# Interface substitutions in a minibinder against Arabidopsis 2-ODD-C23.2

The starting design was an 85-residue minibinder that laid two helices against a loop-rich surface of homoarginine-6-hydroxylase 2-ODD-C23.2 from Arabidopsis thaliana. All structures, and every judgment of stronger or weaker binding, were computed rather than measured.

Target sequence: MVIYHRKVVFTYVRAKRFYHFLNIEMVTDFKSLLPVIDISPLLAKCDDFDMAEDAGVVEVVGKLDRACRDVGFFYVIGHGISDDLINKVKEMTHQFFELPYEEKLKIKITPTAGYRGYQRIGVNFTSGKQDMHEAIDCYREFKQGKHGDIGKVLEGPNQWPGNPQEYKDLMEKYIKLCTDLSRNILRGISLALGGSPYEFEGKMLRDPFWVMRIIGYPGVNQENVIGCGAHTDYGLLTLINQDDDKTALQVKNVDGDWIPAIPIPGSFICNIGDMLTILSNGVYQSTLHKVINNSPKYRVCVAFFYETNFEAEVEPLDIFKEKHPRKETSQVAKRVVYGQHLINKVLTTFANLVENS

Starting binder: SEKVEVEIESDDPEVLEFAVVYIKLMAERYGAEVKVKKKDGKVEVTVKGLSPEVAEKIAERVKEWAKLIGLKVKIEIDGKEYPLS

Structure prediction before any mutation:
Amino acid sequence: MVIYHRKVVFTYVRAKRFYHFLNIEMVTDFKSLLPVIDISPLLAKCDDFDMAEDAGVVEVVGKLDRACRDVGFFYVIGHGISDDLINKVKEMTHQFFELPYEEKLKIKITPTAGYRGYQRIGVNFTSGKQDMHEAIDCYREFKQGKHGDIGKVLEGPNQWPGNPQEYKDLMEKYIKLCTDLSRNILRGISLALGGSPYEFEGKMLRDPFWVMRIIGYPGVNQENVIGCGAHTDYGLLTLINQDDDKTALQVKNVDGDWIPAIPIPGSFICNIGDMLTILSNGVYQSTLHKVINNSPKYRVCVAFFYETNFEAEVEPLDIFKEKHPRKETSQVAKRVVYGQHLINKVLTTFANLVENS
Amino acid sequence: SEKVEVEIESDDPEVLEFAVVYIKLMAERYGAEVKVKKKDGKVEVTVKGLSPEVAEKIAERVKEWAKLIGLKVKIEIDGKEYPLS
């Protein structure tokens, strides 16, 4: 069904474009949509020895494969994280961003804070353009010295708001759940690529780093205000938990069109990143996306980024090179060291922040 | 309590399935009862047990979604047509 339906959908979309080319007026009743994937069958079996053979898992895996080969974005439902927790995360984030500026500055981002903390509106740039948002940057905490000289930059605790009082405990619980959810989705993605469930839990991947950006977009009275410029995500998988009463996220589809990612209550929006593109030997491509704000309402987005191990030297996995061979043969010289790239980005972002303060 | 009825027409079964999921998840947020009737090229979703305020919120959210993706919909609250303009 999924494979047949996928082919029918592509054919139908092309036919509609052909009619528009001929200037034939016809009533169209659909546009490209992001797929919705109920992963509850995957979660029910994800620790079972025989999970790959379960009919429910096979169906979910097929949907994951289609979504990741096509747009690289999908909604996740049946994920088992309570709606109450998802909403409390956003509600407490709203409360923090509503505080006076002086209160938010108490946790401002600094080098001595490990580049963790609050960033005011107007200091973030994407591709040289100002992003109209404020944020809190958080990273996985690790033991002093664990990641050598490179990791020293990010040593130290996250700077959690003290107001609301329960914010830290709530967010640490949420991060644990998002980590487990991301790992289980990646088991499904591994199966979709033709591997064992555990290809993304190997030596360089089983102690994943994570990044969290807690983002506030101020309300605007203009159309098409850039909240976040077009980009791809760097890691493996992103889980997006956002206010669901306005659509601001846009995703670039395979035809080059920007389509709206309409929020679905209680769901996550999930997308693949650049490291997954490399690891899959290019079978799955990370996707350009942006945030365009047209609403007078303040909007919150909590983005969780599931990454590789900090020290990972990322290259295509052997099993995926075998199953999905490419024409080029000299790939060994192109390695990506995740931790070095992250640190370079952190330092560049902070230098720009200081320059534009 | 009030009810919202949404009729969605599309040649694409994925669009109809999305609509059912979207409305179901909105309704579950408010503890409302949902009934779905499927016909060739049409879906009728009925949401019951709503306060008047929540019924209007759901209708407006469906209207905005339908407008954004160019979808043919008919929305009623307690049998009265909800304006789509």

Binder helix 1 rested on target Leu33, Ile264 and Pro265, and helix 2 on target Leu33, Pro260 and Ile262. Beside these nonpolar contacts, binder Arg29 and Arg61 formed salt bridges with target Asp244. Each variant was made from, and compared with, the best design so far, termed the reference.

## The Leu33 patch and the Lys246 salt bridge

F18L replaced a helix 1 phenylalanine that contacted target Leu33, Val36, Tyr75 and Ile264. Predicted binding weakened relative to the reference. The variant could not be placed reliably, perhaps because leucine covered less of this nonpolar patch than an aromatic ring.

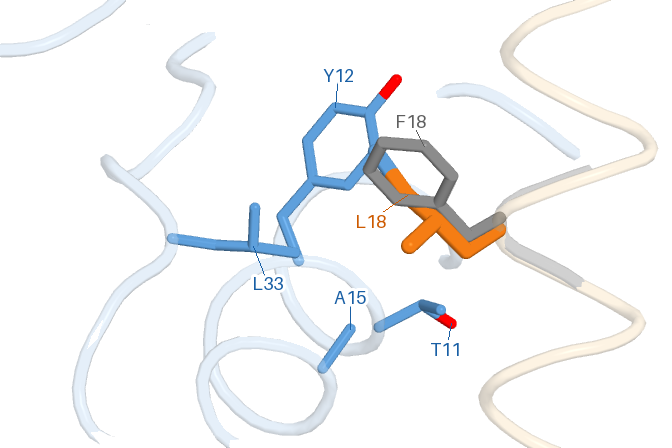
F18L is shown near target Thr11, Tyr12, Ala15 and Leu33 (blue), with the old side chain gray, the new one orange and the reference overlaid on the new pose. Each close-up shows one of several predicted models, with close polar atoms joined by dashes; the description keeps to bonds found in a majority of the models.

E64V removed the helix 2 glutamate that formed a salt bridge with target Lys246. Modelled in the complex, the variant seemed a weaker binder. Its position was uncertain, but valine's inability to pair with lysine was a likely cause.

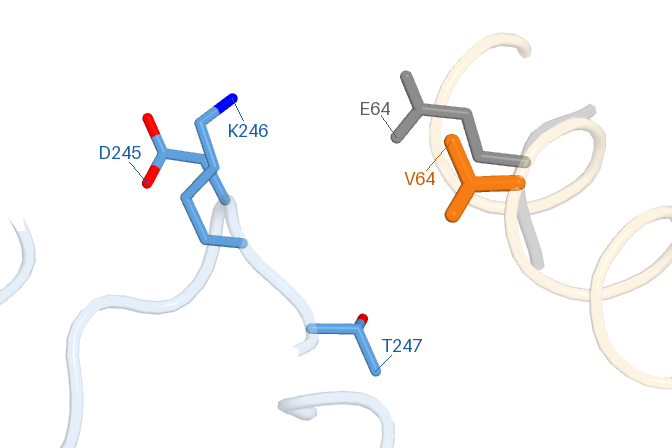
E64V is shown with target Asp245, Lys246 and Thr247.

F18W put tryptophan in place of the phenylalanine lying against target Leu33, Val36, Tyr75 and Ile264. Predicted binding rose sharply, and this variant became the reference. Binder Trp18 kept those partners and also reached target Ile262, suggesting that the larger indole ring filled the patch more completely.

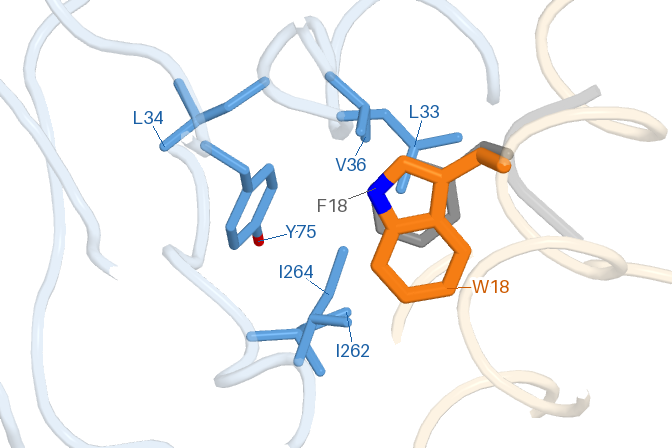
F18W is shown with target Leu33, Val36, Tyr75, Ile262 and Ile264.

E64Q exchanged the glutamate paired with target Lys246 for its neutral amide. The variant was predicted to bind far less favorably than the reference. No dependable pose emerged. Because glutamine nearly matches glutamate in shape, the loss pointed to a need for the negative charge.

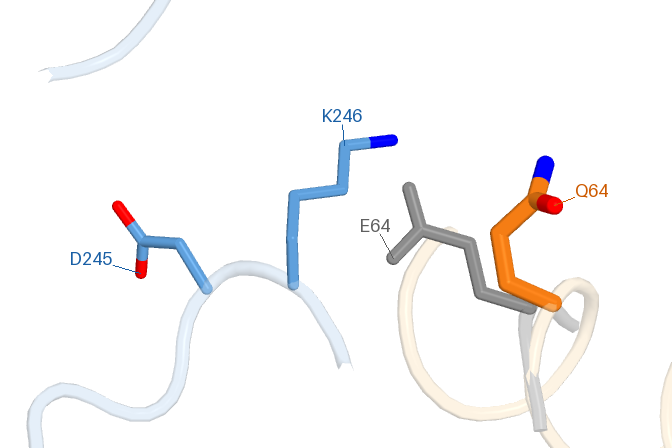
E64Q is shown beside target Asp245 and Lys246.

I69V shortened a helix 2 isoleucine that touched target Ser32 and Leu33. Computed binding was much weaker than for the reference. The binding geometry was unresolved, although valine may have been too short to pack well against the target.

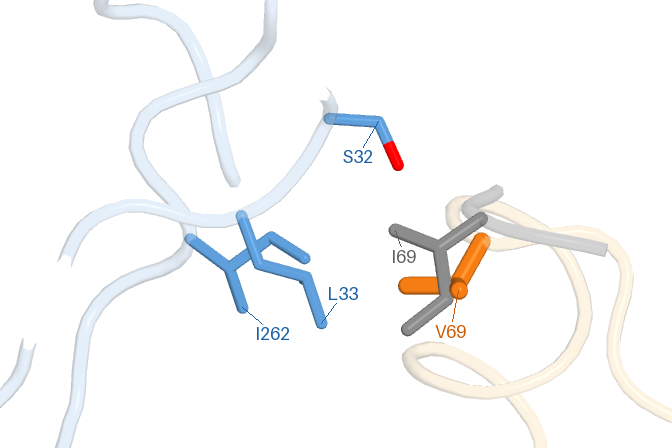
I69V is shown with target Ser32, Leu33 and Ile262.

E17K reversed the charge of a helix 1 glutamate that had no consistent target contact. The modelled variant appeared to be a far weaker binder, and its placement was doubtful. The contacts did not explain this result.

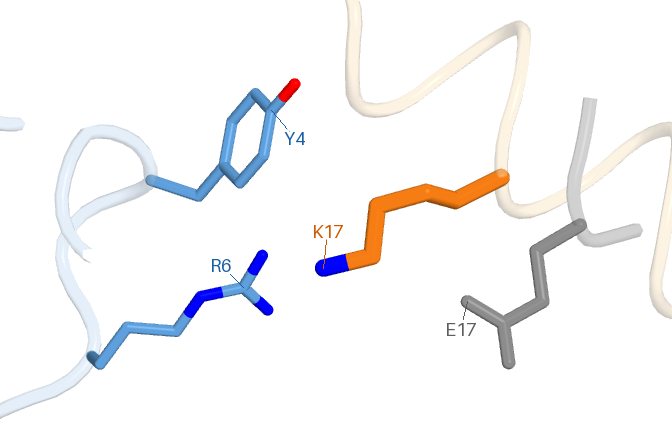
E17K is shown near target Tyr4 and Arg6.

W18M replaced the tryptophan spanning target Leu33, Val36, Tyr75, Ile262 and Ile264. Modelled binding dropped steeply, leaving no reliable arrangement of the complex. Methionine is hydrophobic, but its narrow, flexible chain probably could not stand in for a broad ring.

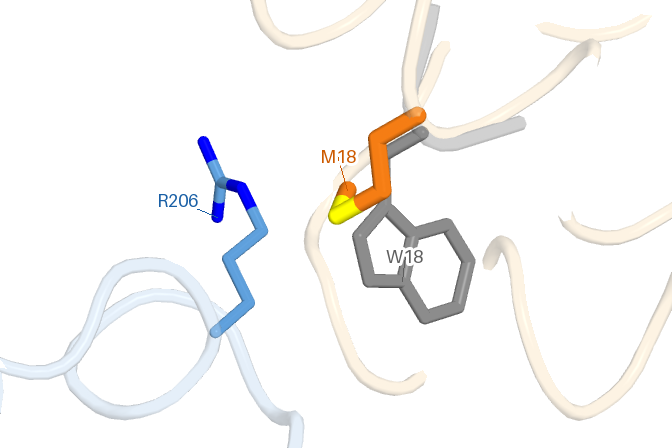
W18M is shown near target Arg206, with the reference overlaid on the new pose.

I69N introduced an amide where isoleucine met target Ser32 and Leu33. From the simulated complex, the variant was expected to bind much less favorably than the reference, and it lacked a well-defined pose. Asparagine, being short and polar, was presumably a poor partner for the target leucine.

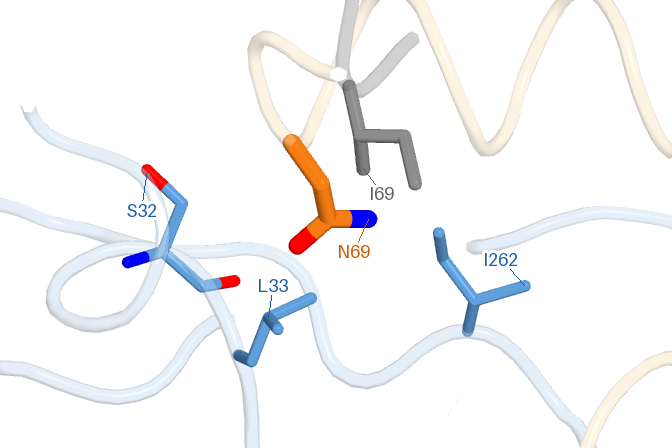
I69N is shown with target Ser32, Leu33 and Ile262.

I69L exchanged the same isoleucine, adjoining target Ser32 and Leu33, for its isomer. Predicted binding improved, and the substitution was carried forward with F18W. Binder Leu69 retained target Leu33 and traded Ser32 for Ile262. Branching farther from the backbone apparently directed its bulk toward a more hydrophobic partner, and leucine also tends to suit helices better.

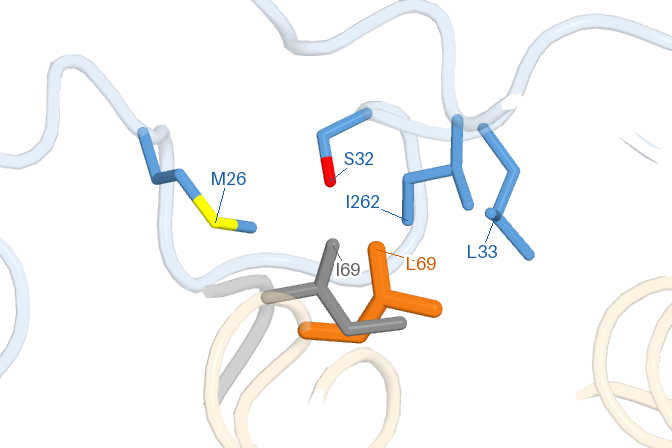
I69L is shown with target Met26, Ser32, Leu33 and Ile262.

## The Thr247 and Pro260 edge

S10V and L68Q were made together. Binder Ser10 lay in a loop without a steady partner, while Leu68 on helix 2 now only grazed target Thr247. Modelled with the target, the variant seemed a much weaker binder and could not be positioned with confidence. A polar glutamine may have suited this edge poorly, but the effects of the two substitutions could not be separated.

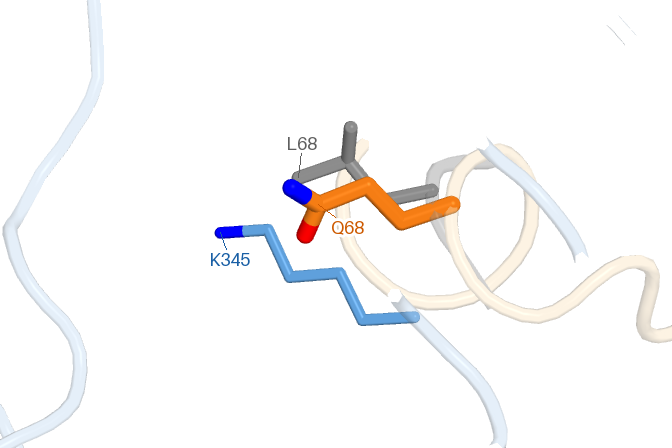
L68Q is shown near target Lys345, with the reference overlaid on the new pose.

E14G and L68M were also combined, replacing a helix 1 glutamate with no persistent contact and the leucine that brushed target Thr247. Computed binding rose, and both substitutions entered the reference. In a shifted pose, binder Met68 settled against target Thr247, Pro260 and Ile262, while binder Gly14 lightly touched target Thr28. Methionine's reach and the removal of a charged side chain were both plausible contributors, but neither was tested alone.

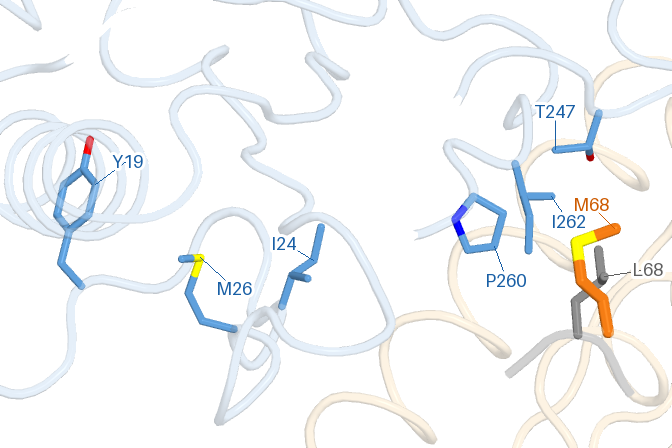
L68M is shown with target Tyr19, Ile24, Met26, Thr247, Pro260 and Ile262.

## Helix 1 along Ile77 and Pro265

L25F enlarged a helix 1 leucine that now rested on target Ile77. The variant was predicted to bind less favorably than the reference. Binder Phe25 kept target Ile77 and added Pro265, and the pose shifted. Binder Pro13 met target Glu25 and Met26, and binder Val21 met target Ile264, but the salt bridge from binder Arg61 to target Asp244 was lost. Accommodating the rigid ring may have cost more than the added packing returned.

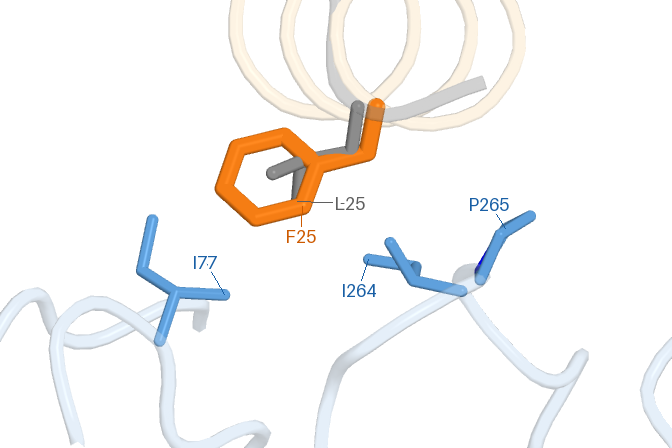
L25F is shown with target Ile77, Ile264 and Pro265.

L25M replaced the same leucine on target Ile77 with an unbranched side chain. Computed binding improved slightly, making this variant the reference. Binder Met25 contacted target Ile77, Ile264, Pro265 and Gly266, probably because a flexible chain could follow the target loop. Binder Trp18 lost its contact with target Val36, which may have limited the gain.

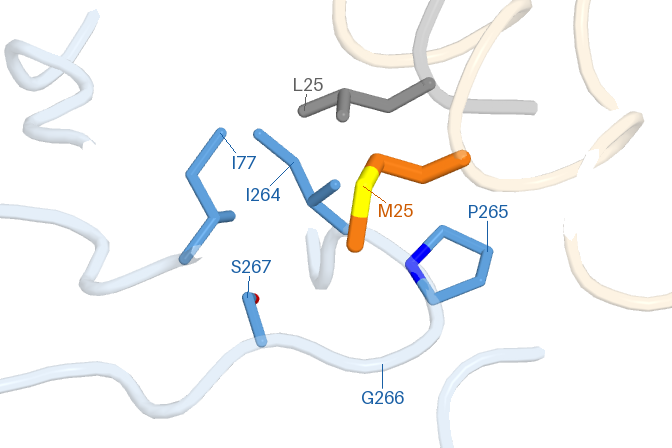
L25M is shown with target Ile77, Ile264, Pro265, Gly266 and Ser267.

W18D and R29S were introduced together on helix 1. Binder Trp18 had covered target Leu33, Tyr75, Ile262 and Ile264, while binder Arg29 paired with target Asp83 and Asp244 and leaned on Pro265. Modelled binding fell sharply, and no trustworthy pose was obtained. Placing a charge on the nonpolar patch and removing the salt bridges could each have contributed.

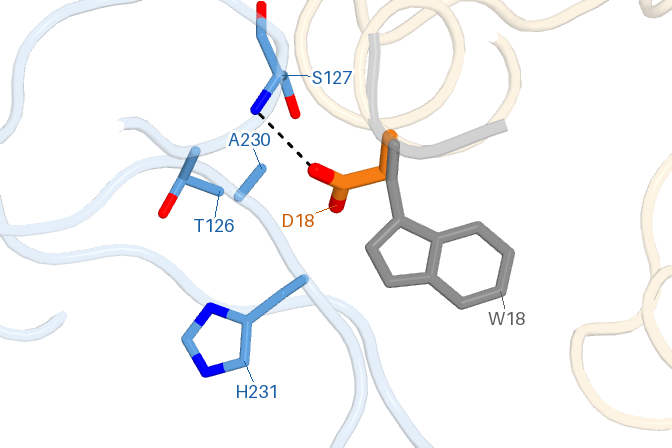
W18D is shown near target Thr126, Ser127, Ala230 and His231, with the reference overlaid on the new pose.

## The whole interface

The best design carried E14G, F18W, L25M, L68M and I69L. It was predicted to bind far better than the start, with a confidently modelled interface.

Final binder: SEKVEVEIESDDPGVLEWAVVYIKMMAERYGAEVKVKKKDGKVEVTVKGLSPEVAEKIAERVKEWAKMLGLKVKIEIDGKEYPLS

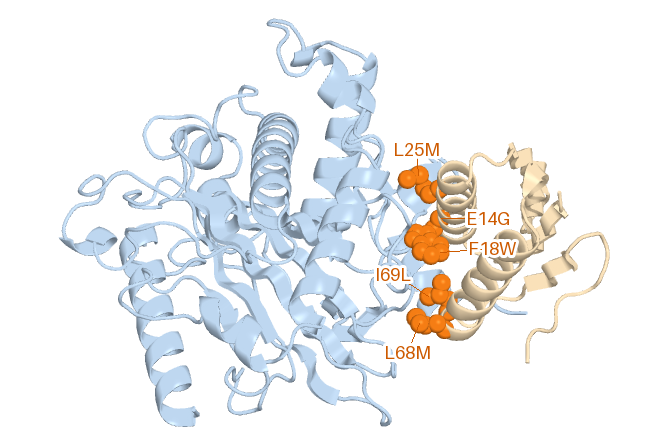
The final complex is shown with the target pale blue, the binder pale orange and the side chains that differ from the start as orange spheres.

The predictions favored close nonpolar coverage of target Leu33, Tyr75, Ile77 and the stretch from Pro260 to Gly266. On the binder, this meant a large aromatic residue at position 18, with tryptophan the best tried, leucine at 69 and, by a small margin, methionine at 25. Binder Met68 and Gly14 were supported only as a pair. Binder Val15, Tyr22, Met26 and Trp65 supplied further packing but were never varied.

The predictions also favored complementary charges around this patch, most clearly binder Glu64 opposite target Lys246. Binder Arg29 paired with target Asp83 and Asp244, and binder Arg61 with target Asp244, although neither arginine was substituted alone. Binder changes to avoid, on these predictions, were nonaromatic residues at 18, short or polar residues at 69, neutral residues at 64, phenylalanine at 25, lysine at 17, and S10V combined with L68Q.